Engineer: Our target is a DUF551 domain-containing protein from Enterobacterales, possibly just one domain of it, and the binder is a nanobody, numbered sequentially.

Target: MEWIKFAGGIDEGTYIVCTENKIVTEMKYISNKYAKTNRGRAPRWEWHGRVSPWKVTHFMEMPSPPSD

Starting design: QVQLVESGGGLAKPGGSLRLSCVATGTIDIIAVMGWYRQAPGKDRELVAEIFDGGPTNYADSVKGRFTISRDDAKNAVYLQMSDLKSEDTAVYYCNIITLRRRGFIQETYEYWGQGTRVTVSS

A model of the two together, with the target as the first chain:
């Protein structure tokens, strides 16, 4: 598994992230498609029900179950 | 094993001030979030204010401009300065923290709550 620099343009989902303050944690990448502005509809990182207070610098896909 | 000790609650008159304190003790690496919630009789617990590692804050709309949250990482303490108190601020106030511990690749989160301190605002 390898860190990918975050620059937007990824699917909504749950990822392993690294933040600017070096927290390695799970976050959701999600949007509010009902927001009235383009900024409000833009995807955001959420952590424990909050808009992430820290910039996400890198991410990884969640690992798949092992294959035979 | 983290314990939270709250203090500073009590009785105030409308327009008055109180300062709540909460000190976390025990084995603590990083406190990602420190905050205050409140619960008035017959209502759900609601966020009052929270402060994140690095300084970002959130406040409930009902307390903006009146309450100020701060933290002291050397003491593992969080404070809520409450000014211009109103009767609707009457509630039990709970300290809440989320800590991070590295036990593997992902840092694990642990949430702790204080036992609550009562704030009463009445004429």
């Amino acid at each position: 598994m390898e860190w990918i620099k975050f620059a937007g343009g990824i699917d909504e989902g749950t990822y392993i992230v690294c933040t600017e303050n070096k927290i390695v944690t799970e976050m959701k990448y999600i949007s509010n498609k009902y927001a009235k502005t383009n900024r409000g509809r833009a995807p955001r990182w959420e952590w424990h029900g909050r808009v992430s207070p820290w910039k996400v610098t890198h991410f990884m896909e969640m690992p798949s179950p092992p294959s035979d | 094993q983290v314990q939270l000790v709250e203090s500073g609650g009590g009785l105030a008159k409308p327009g008055g001030s109180l300062r709540l304190s909460c000190v976390a003790t025990g084995t603590i690496d990083i406190i990602a979030v420190m905050g205050w919630y409140r619960q008035a009789p017959g209502k759900d617990r609601e966020l009052v204010a929270e402060i994140f590692d690095g300084g970002p804050t959130n406040y409930a709309d009902s307390v903006k401009g009146r309450f100020t949250i701060s933290r002291d990482d050397a003491k593992n303490a969080v404070y809520l300065q409450m000014s211009d108190l109103k009767s609707e601020d009457t509630a039990v106030y709970y300290c809440n923290i989320i800590t991070l511990r590295r036990r593997g690749f992902i840092q694990e989160t642990y949430e702790y709550w204080g036992q609550g301190t009562r704030v009463t605002v009445s004429s």

How does it sit?

Analyst: CDR1 rests against the target's Trp47 and Trp54. CDR2 meets the target's Asn21, Arg50, Pro53 and Trp54, while CDR3 runs along the target strand around Val24 and reaches His48. All structures and outcomes here are computed, and none has been measured. Each step is compared with the incumbent, the best design so far.

Engineer: Will F105G with I106L, in CDR3, let the binder engage the target more strongly?

Analyst: No, less strongly, by prediction, so the starting design stays. Phe105 lies against the target's Trp3 and Met60, and Ile106 against Ile16 and Thr25. Their replacements only graze the target, so lost hydrophobic packing probably explains the drop.

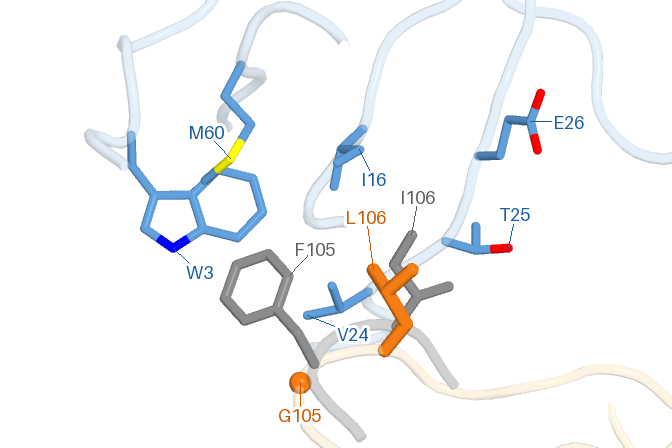
F105G and I106L near target Trp3, Ile16, Thr25 and Met60, with old side chains gray, new ones orange and target residues blue. Each close-up shows one of several predicted models, with close polar atoms joined by dashes; a bond that most other predictions lack is treated as absent in the text.

Engineer: Does the variant with P56R in CDR2 and T109R in CDR3 bind more tightly?

Analyst: No, predicted binding is weaker. Arg56 keeps proline's contact with the target's Pro53. Arg109 still touches the target's His48, but loses threonine's hydrogen bond to it and brings positive charge near the target's Arg50, which may be repulsive.

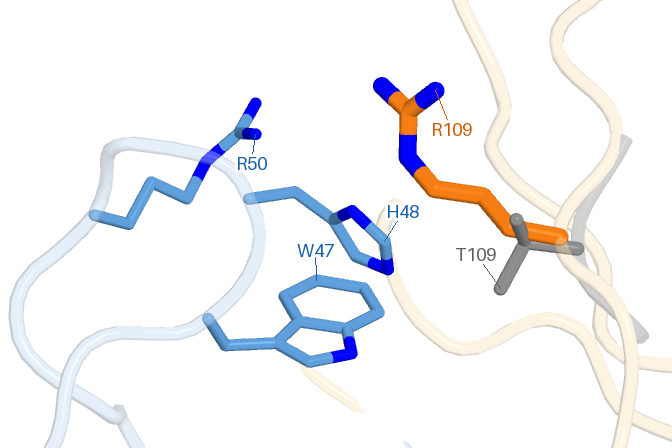
T109R beside target Trp47, His48 and Arg50.

Engineer: How does E50R in CDR2 fare together with I106T in CDR3?

Analyst: Far worse in the model, with no reliable placement. The binder's Glu50 forms a salt bridge with the target's Arg50, so the swap would put like charges together. Threonine also offers less hydrophobic surface to the target's Ile16 and Thr25. Either could contribute.

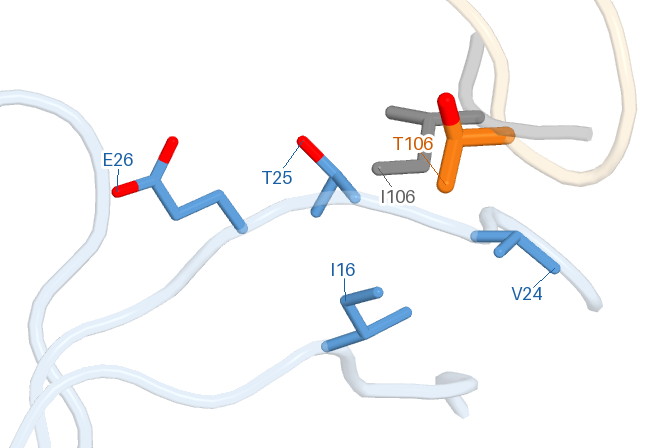
I106T near target Ile16, Val24 and Thr25.

Engineer: Will Q107H and T109I, both in CDR3, strengthen engagement?

Analyst: Yes, the prediction is stronger, and this becomes the incumbent. His107 keeps glutamine's hydrogen bonds to the backbone of the target's Val24 and adds packing on Ile23 and Val24. Ile109 leaves the target's His48 for Trp47, while Ile106 slips off Ile16. The added packing may help, but neither swap can be credited alone.

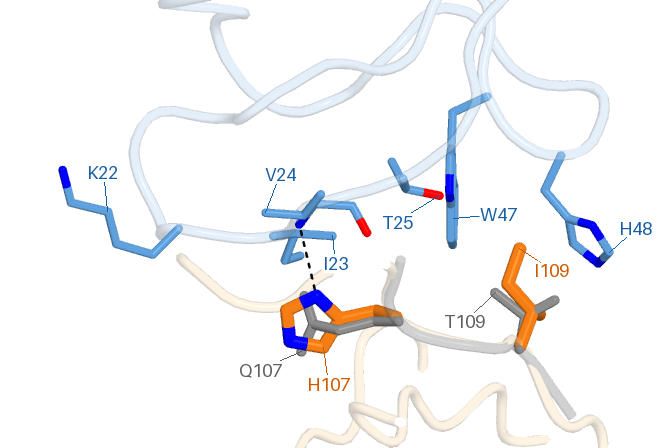
Q107H and T109I with target Ile23, Val24, Trp47 and His48.

Engineer: Is binding tighter with D53N in CDR2 and I98H in CDR3?

Analyst: No, it is expected to be weaker. Asn53 keeps aspartate's hydrogen bonds to the target's Asn21 and Trp54. His98, like isoleucine here, only brushes the target, but the binder's Val33 loses the target's Trp47. A polar ring may unsettle that hydrophobic patch, though the contacts leave the cause unclear.

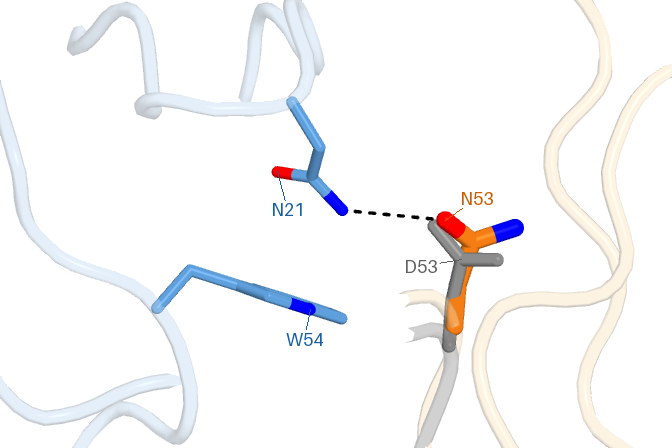
D53N beside target Asn21 and Trp54.

Engineer: How does I109S in CDR3 compare?

Analyst: About equally in the prediction, so the incumbent stays. Serine gives up the target's Trp47 but touches and hydrogen-bonds to His48, while the binder's Ile98 settles onto Trp47. The exchange seems to balance.

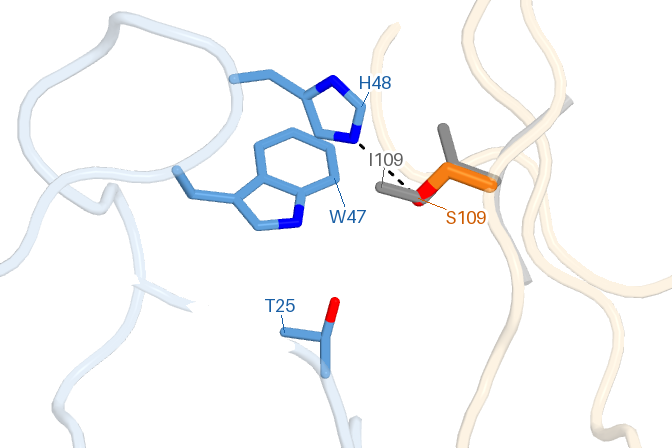
I109S near target Thr25, Trp47 and His48.

Engineer: Will V33Y in CDR1 with D53H in CDR2 give a stronger hold?

Analyst: No, the modelled hold is weaker. Tyr33 keeps valine's contact with the target's Trp47 and adds packing and a hydrogen bond to Arg50; Ile98 also gains Trp47. His53 keeps its backbone bond to the target's Trp54 but loses Asn21. That loss or the added bulk might outweigh the gains.

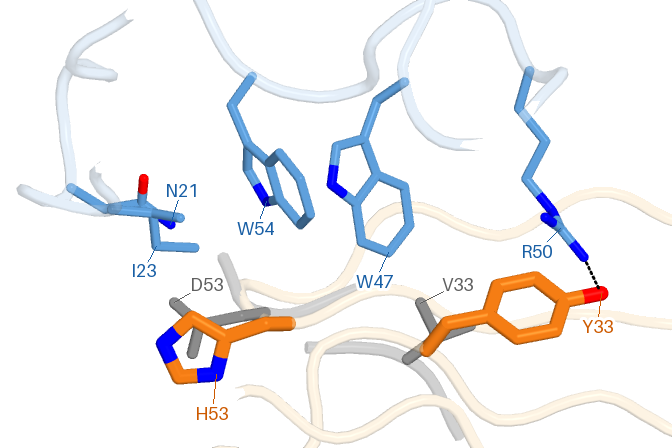
V33Y and D53H among target Asn21, Trp47, Arg50 and Trp54.

Engineer: Do V33L in CDR1 and P56V in CDR2 tighten binding?

Analyst: No, predicted binding is essentially unchanged, and neither is kept. Leu33 extends from the target's Trp47 to Arg50, and Val56 still meets Pro53. The binder's Tyr37 gains a hydrogen bond to that arginine, and Phe52 and Ile98 gain Trp47, but Asp53 loses the target's Asn21. Extra contacts need not mean a better design.

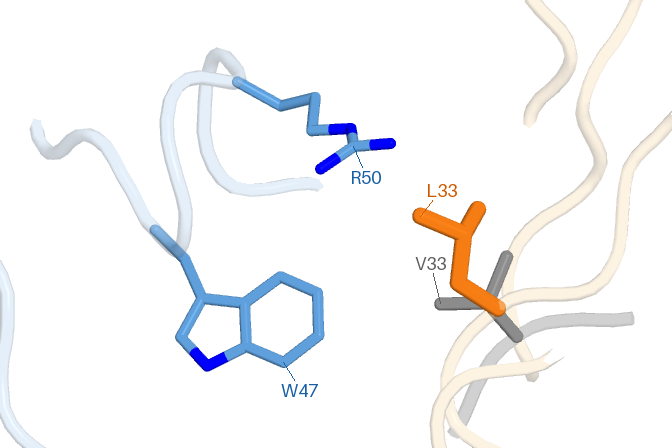
V33L beside target Trp47 and Arg50.

Engineer: How does I30R in CDR1 fare?

Analyst: Better, by prediction, making it the new incumbent. Ile30 has no lasting contact, whereas arginine hydrogen-bonds to the backbone of the target's Asn21 and lies against Ile23. Its long hydrocarbon stem and polar tip appear to suit both.

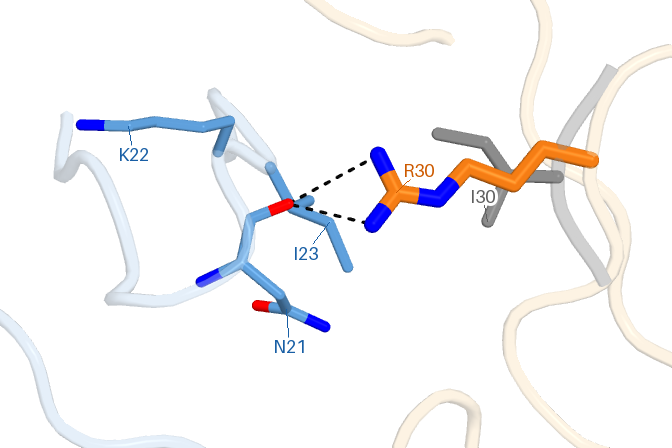
I30R beside target Asn21, Lys22 and Ile23.

Engineer: Will A32R in CDR1 with I109E in CDR3 engage more strongly?

Analyst: No, far less strongly in the model, which yields no dependable pose. Ala32 nestles against the target's Trp47 and Trp54, where arginine probably lacks room. Glu109 would also replace a hydrophobic contact on Trp47 with a charge.

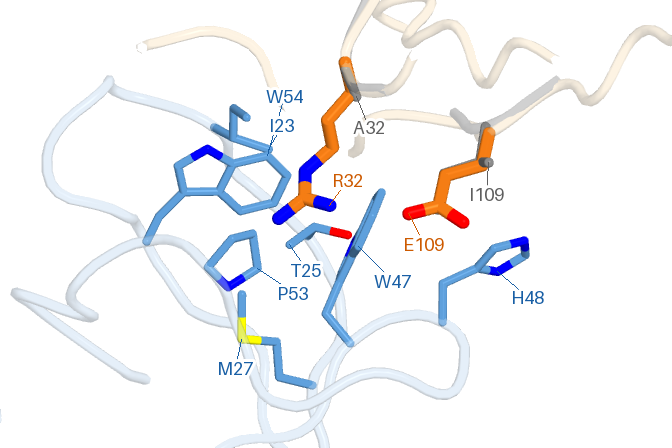
A32R and I109E, laid onto the earlier design's pose, near target Trp47, His48 and Trp54.

Engineer: Does A32F in CDR1 with E111Q in CDR3 bind more tightly?

Analyst: No, predicted binding is far weaker, again without a trustworthy placement. Glu111 only skims the target's His48, so crowding of the target's tryptophans by Phe32 is the likelier cause. That fits both bulky replacements of Ala32, although neither comes alone.

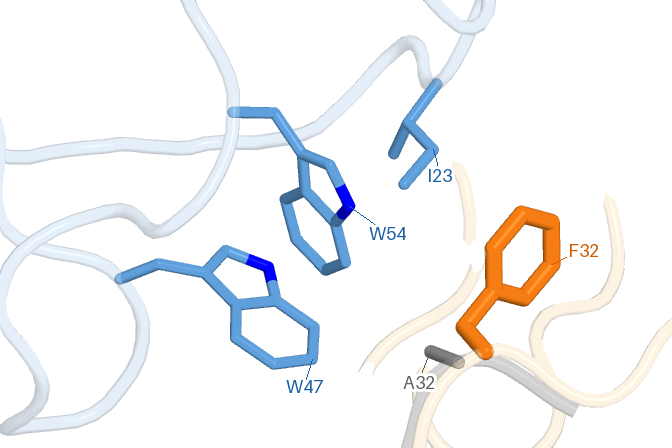
A32F near target Ile23, Trp47 and Trp54.

Engineer: How do L100V and H107D in CDR3 compare?

Analyst: About equally, as computed, so neither is carried forward. Both positions lose the target's Ile23, as does Arg30, and Ala32 loses Trp47. However, Asp107 touches the target's Val24 and keeps the bonds to its backbone. The binder's Arg102 also reaches Val24 and the backbone of Lys22, perhaps compensating.

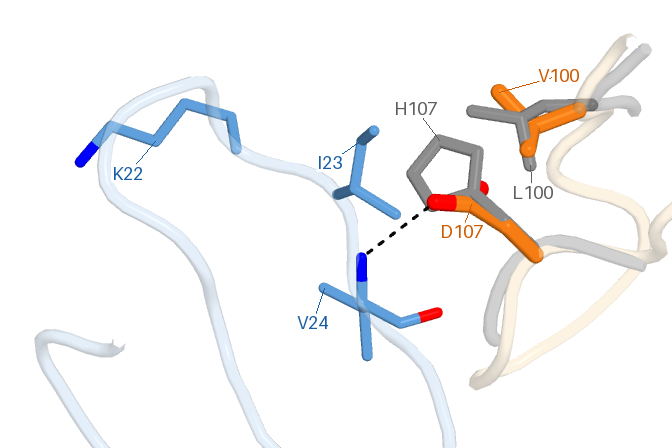
H107D and L100V beside target Lys22, Ile23 and Val24.

Engineer: Will G54V in CDR2 strengthen engagement?

Analyst: No, it is predicted to be far weaker. Gly54 makes no steady contact. Valine gains a backbone hydrogen bond with the target's Trp54, and Ile98 gains Trp47, but the binder's Arg30, Ala32 and Phe52 lose the target's Asn21, Trp47 and Trp54, respectively. The loop probably needs glycine's small size or backbone freedom.

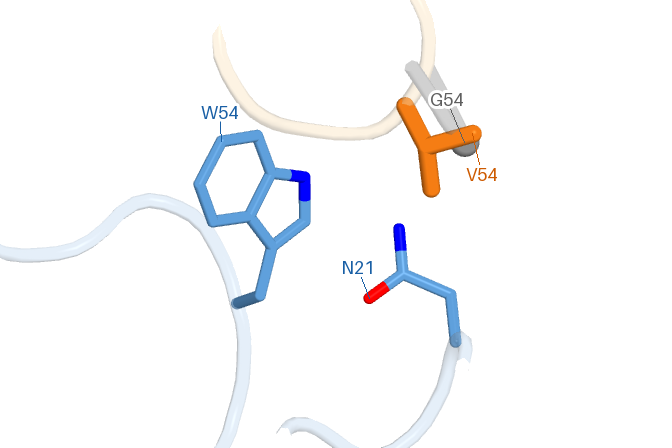
G54V near target Asn21 and Trp54.

Engineer: With Arg30 now present, does I109S in CDR3 bind more tightly?

Analyst: No, modelled binding is essentially unchanged, and the incumbent stays. Serine again trades the target's Trp47 for a hydrogen bond to His48, with the binder's Ile98 covering Trp47.

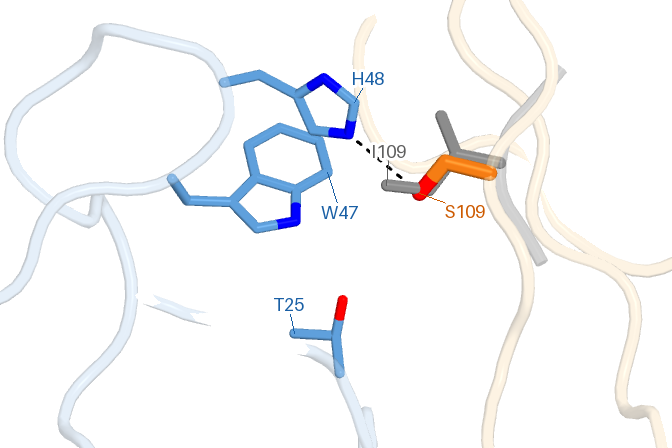
I109S with target Thr25, Trp47 and His48.

Engineer: How does E50R in CDR2 fare alongside L100R in CDR3?

Analyst: Far worse, with no credible pose predicted. The salt bridge to the target's Arg50 would be lost, and a charged side chain replaces the leucine on the target's Ile23. Both E50R variants fare this way, which points to charge repulsion without isolating it.

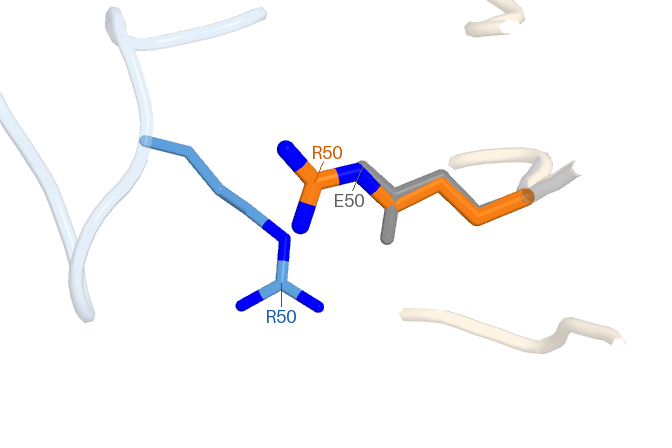
E50R, laid onto the earlier design's pose, beside target Arg50.

Engineer: Will R102W with I109S, both in CDR3, engage more strongly?

Analyst: Yes, more strongly by prediction, and both are kept. Arg102 has no stable contact in the incumbent, whereas tryptophan rests on the target's Val24. Ser109 bonds to the target's His48, and Ile98 takes up Trp47. Since I109S alone changes little on this incumbent, the tryptophan's hydrophobic packing probably supplies the gain.

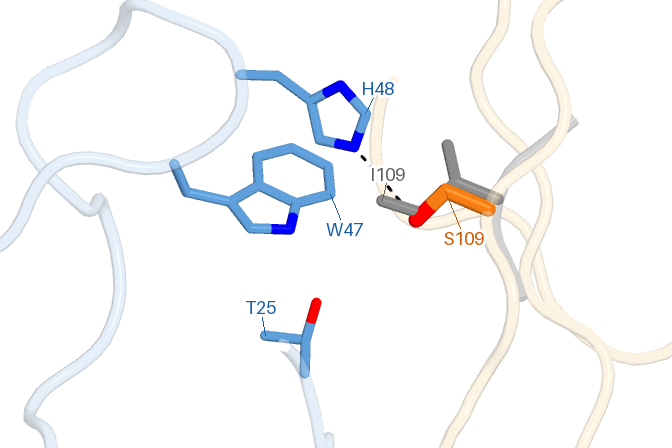
I109S shown with target Thr25, Trp47 and His48.

Engineer: Which design is best overall?

Analyst: That last one, carrying I30R, R102W, Q107H and T109S relative to the start. It is predicted to bind far better than the starting design, with a confidently modelled interface.

Final design: QVQLVESGGGLAKPGGSLRLSCVATGTIDRIAVMGWYRQAPGKDRELVAEIFDGGPTNYADSVKGRFTISRDDAKNAVYLQMSDLKSEDTAVYYCNIITLRWRGFIHESYEYWGQGTRVTVSS

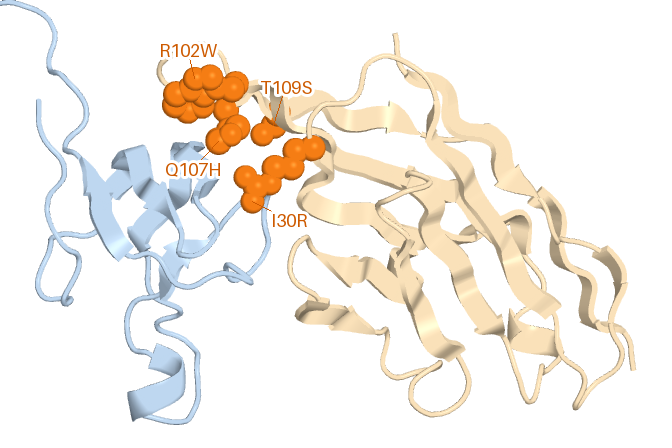
The final complex, with the target pale blue, the binder pale orange and side chains that differ from the start as orange spheres.

Engineer: What does this target want from a binder?

Analyst: The predictions favor hydrophobic cover for the target's Trp47 and Trp54, from a small Ala32, aliphatic Val33 and Ile98, and aromatic Phe52. They favor acidic Glu50 opposite the target's Arg50, with Asp53 bonding to the target's Asn21 and Trp54 and glycine at binder position 54.

Around the target's Asn21 to Thr25, they favor a long hydrogen-bond donor at binder position 30, an aromatic ring at 102, hydrophobic Ile106, and backbone pairing between position 107 and the target's Val24. Position 109 accepts either serine or isoleucine.

They disfavor valine at binder position 54 and, judging from paired swaps, bulk at 32, positive charge near the target's Arg50, and stripping away the packing at 105 and 106.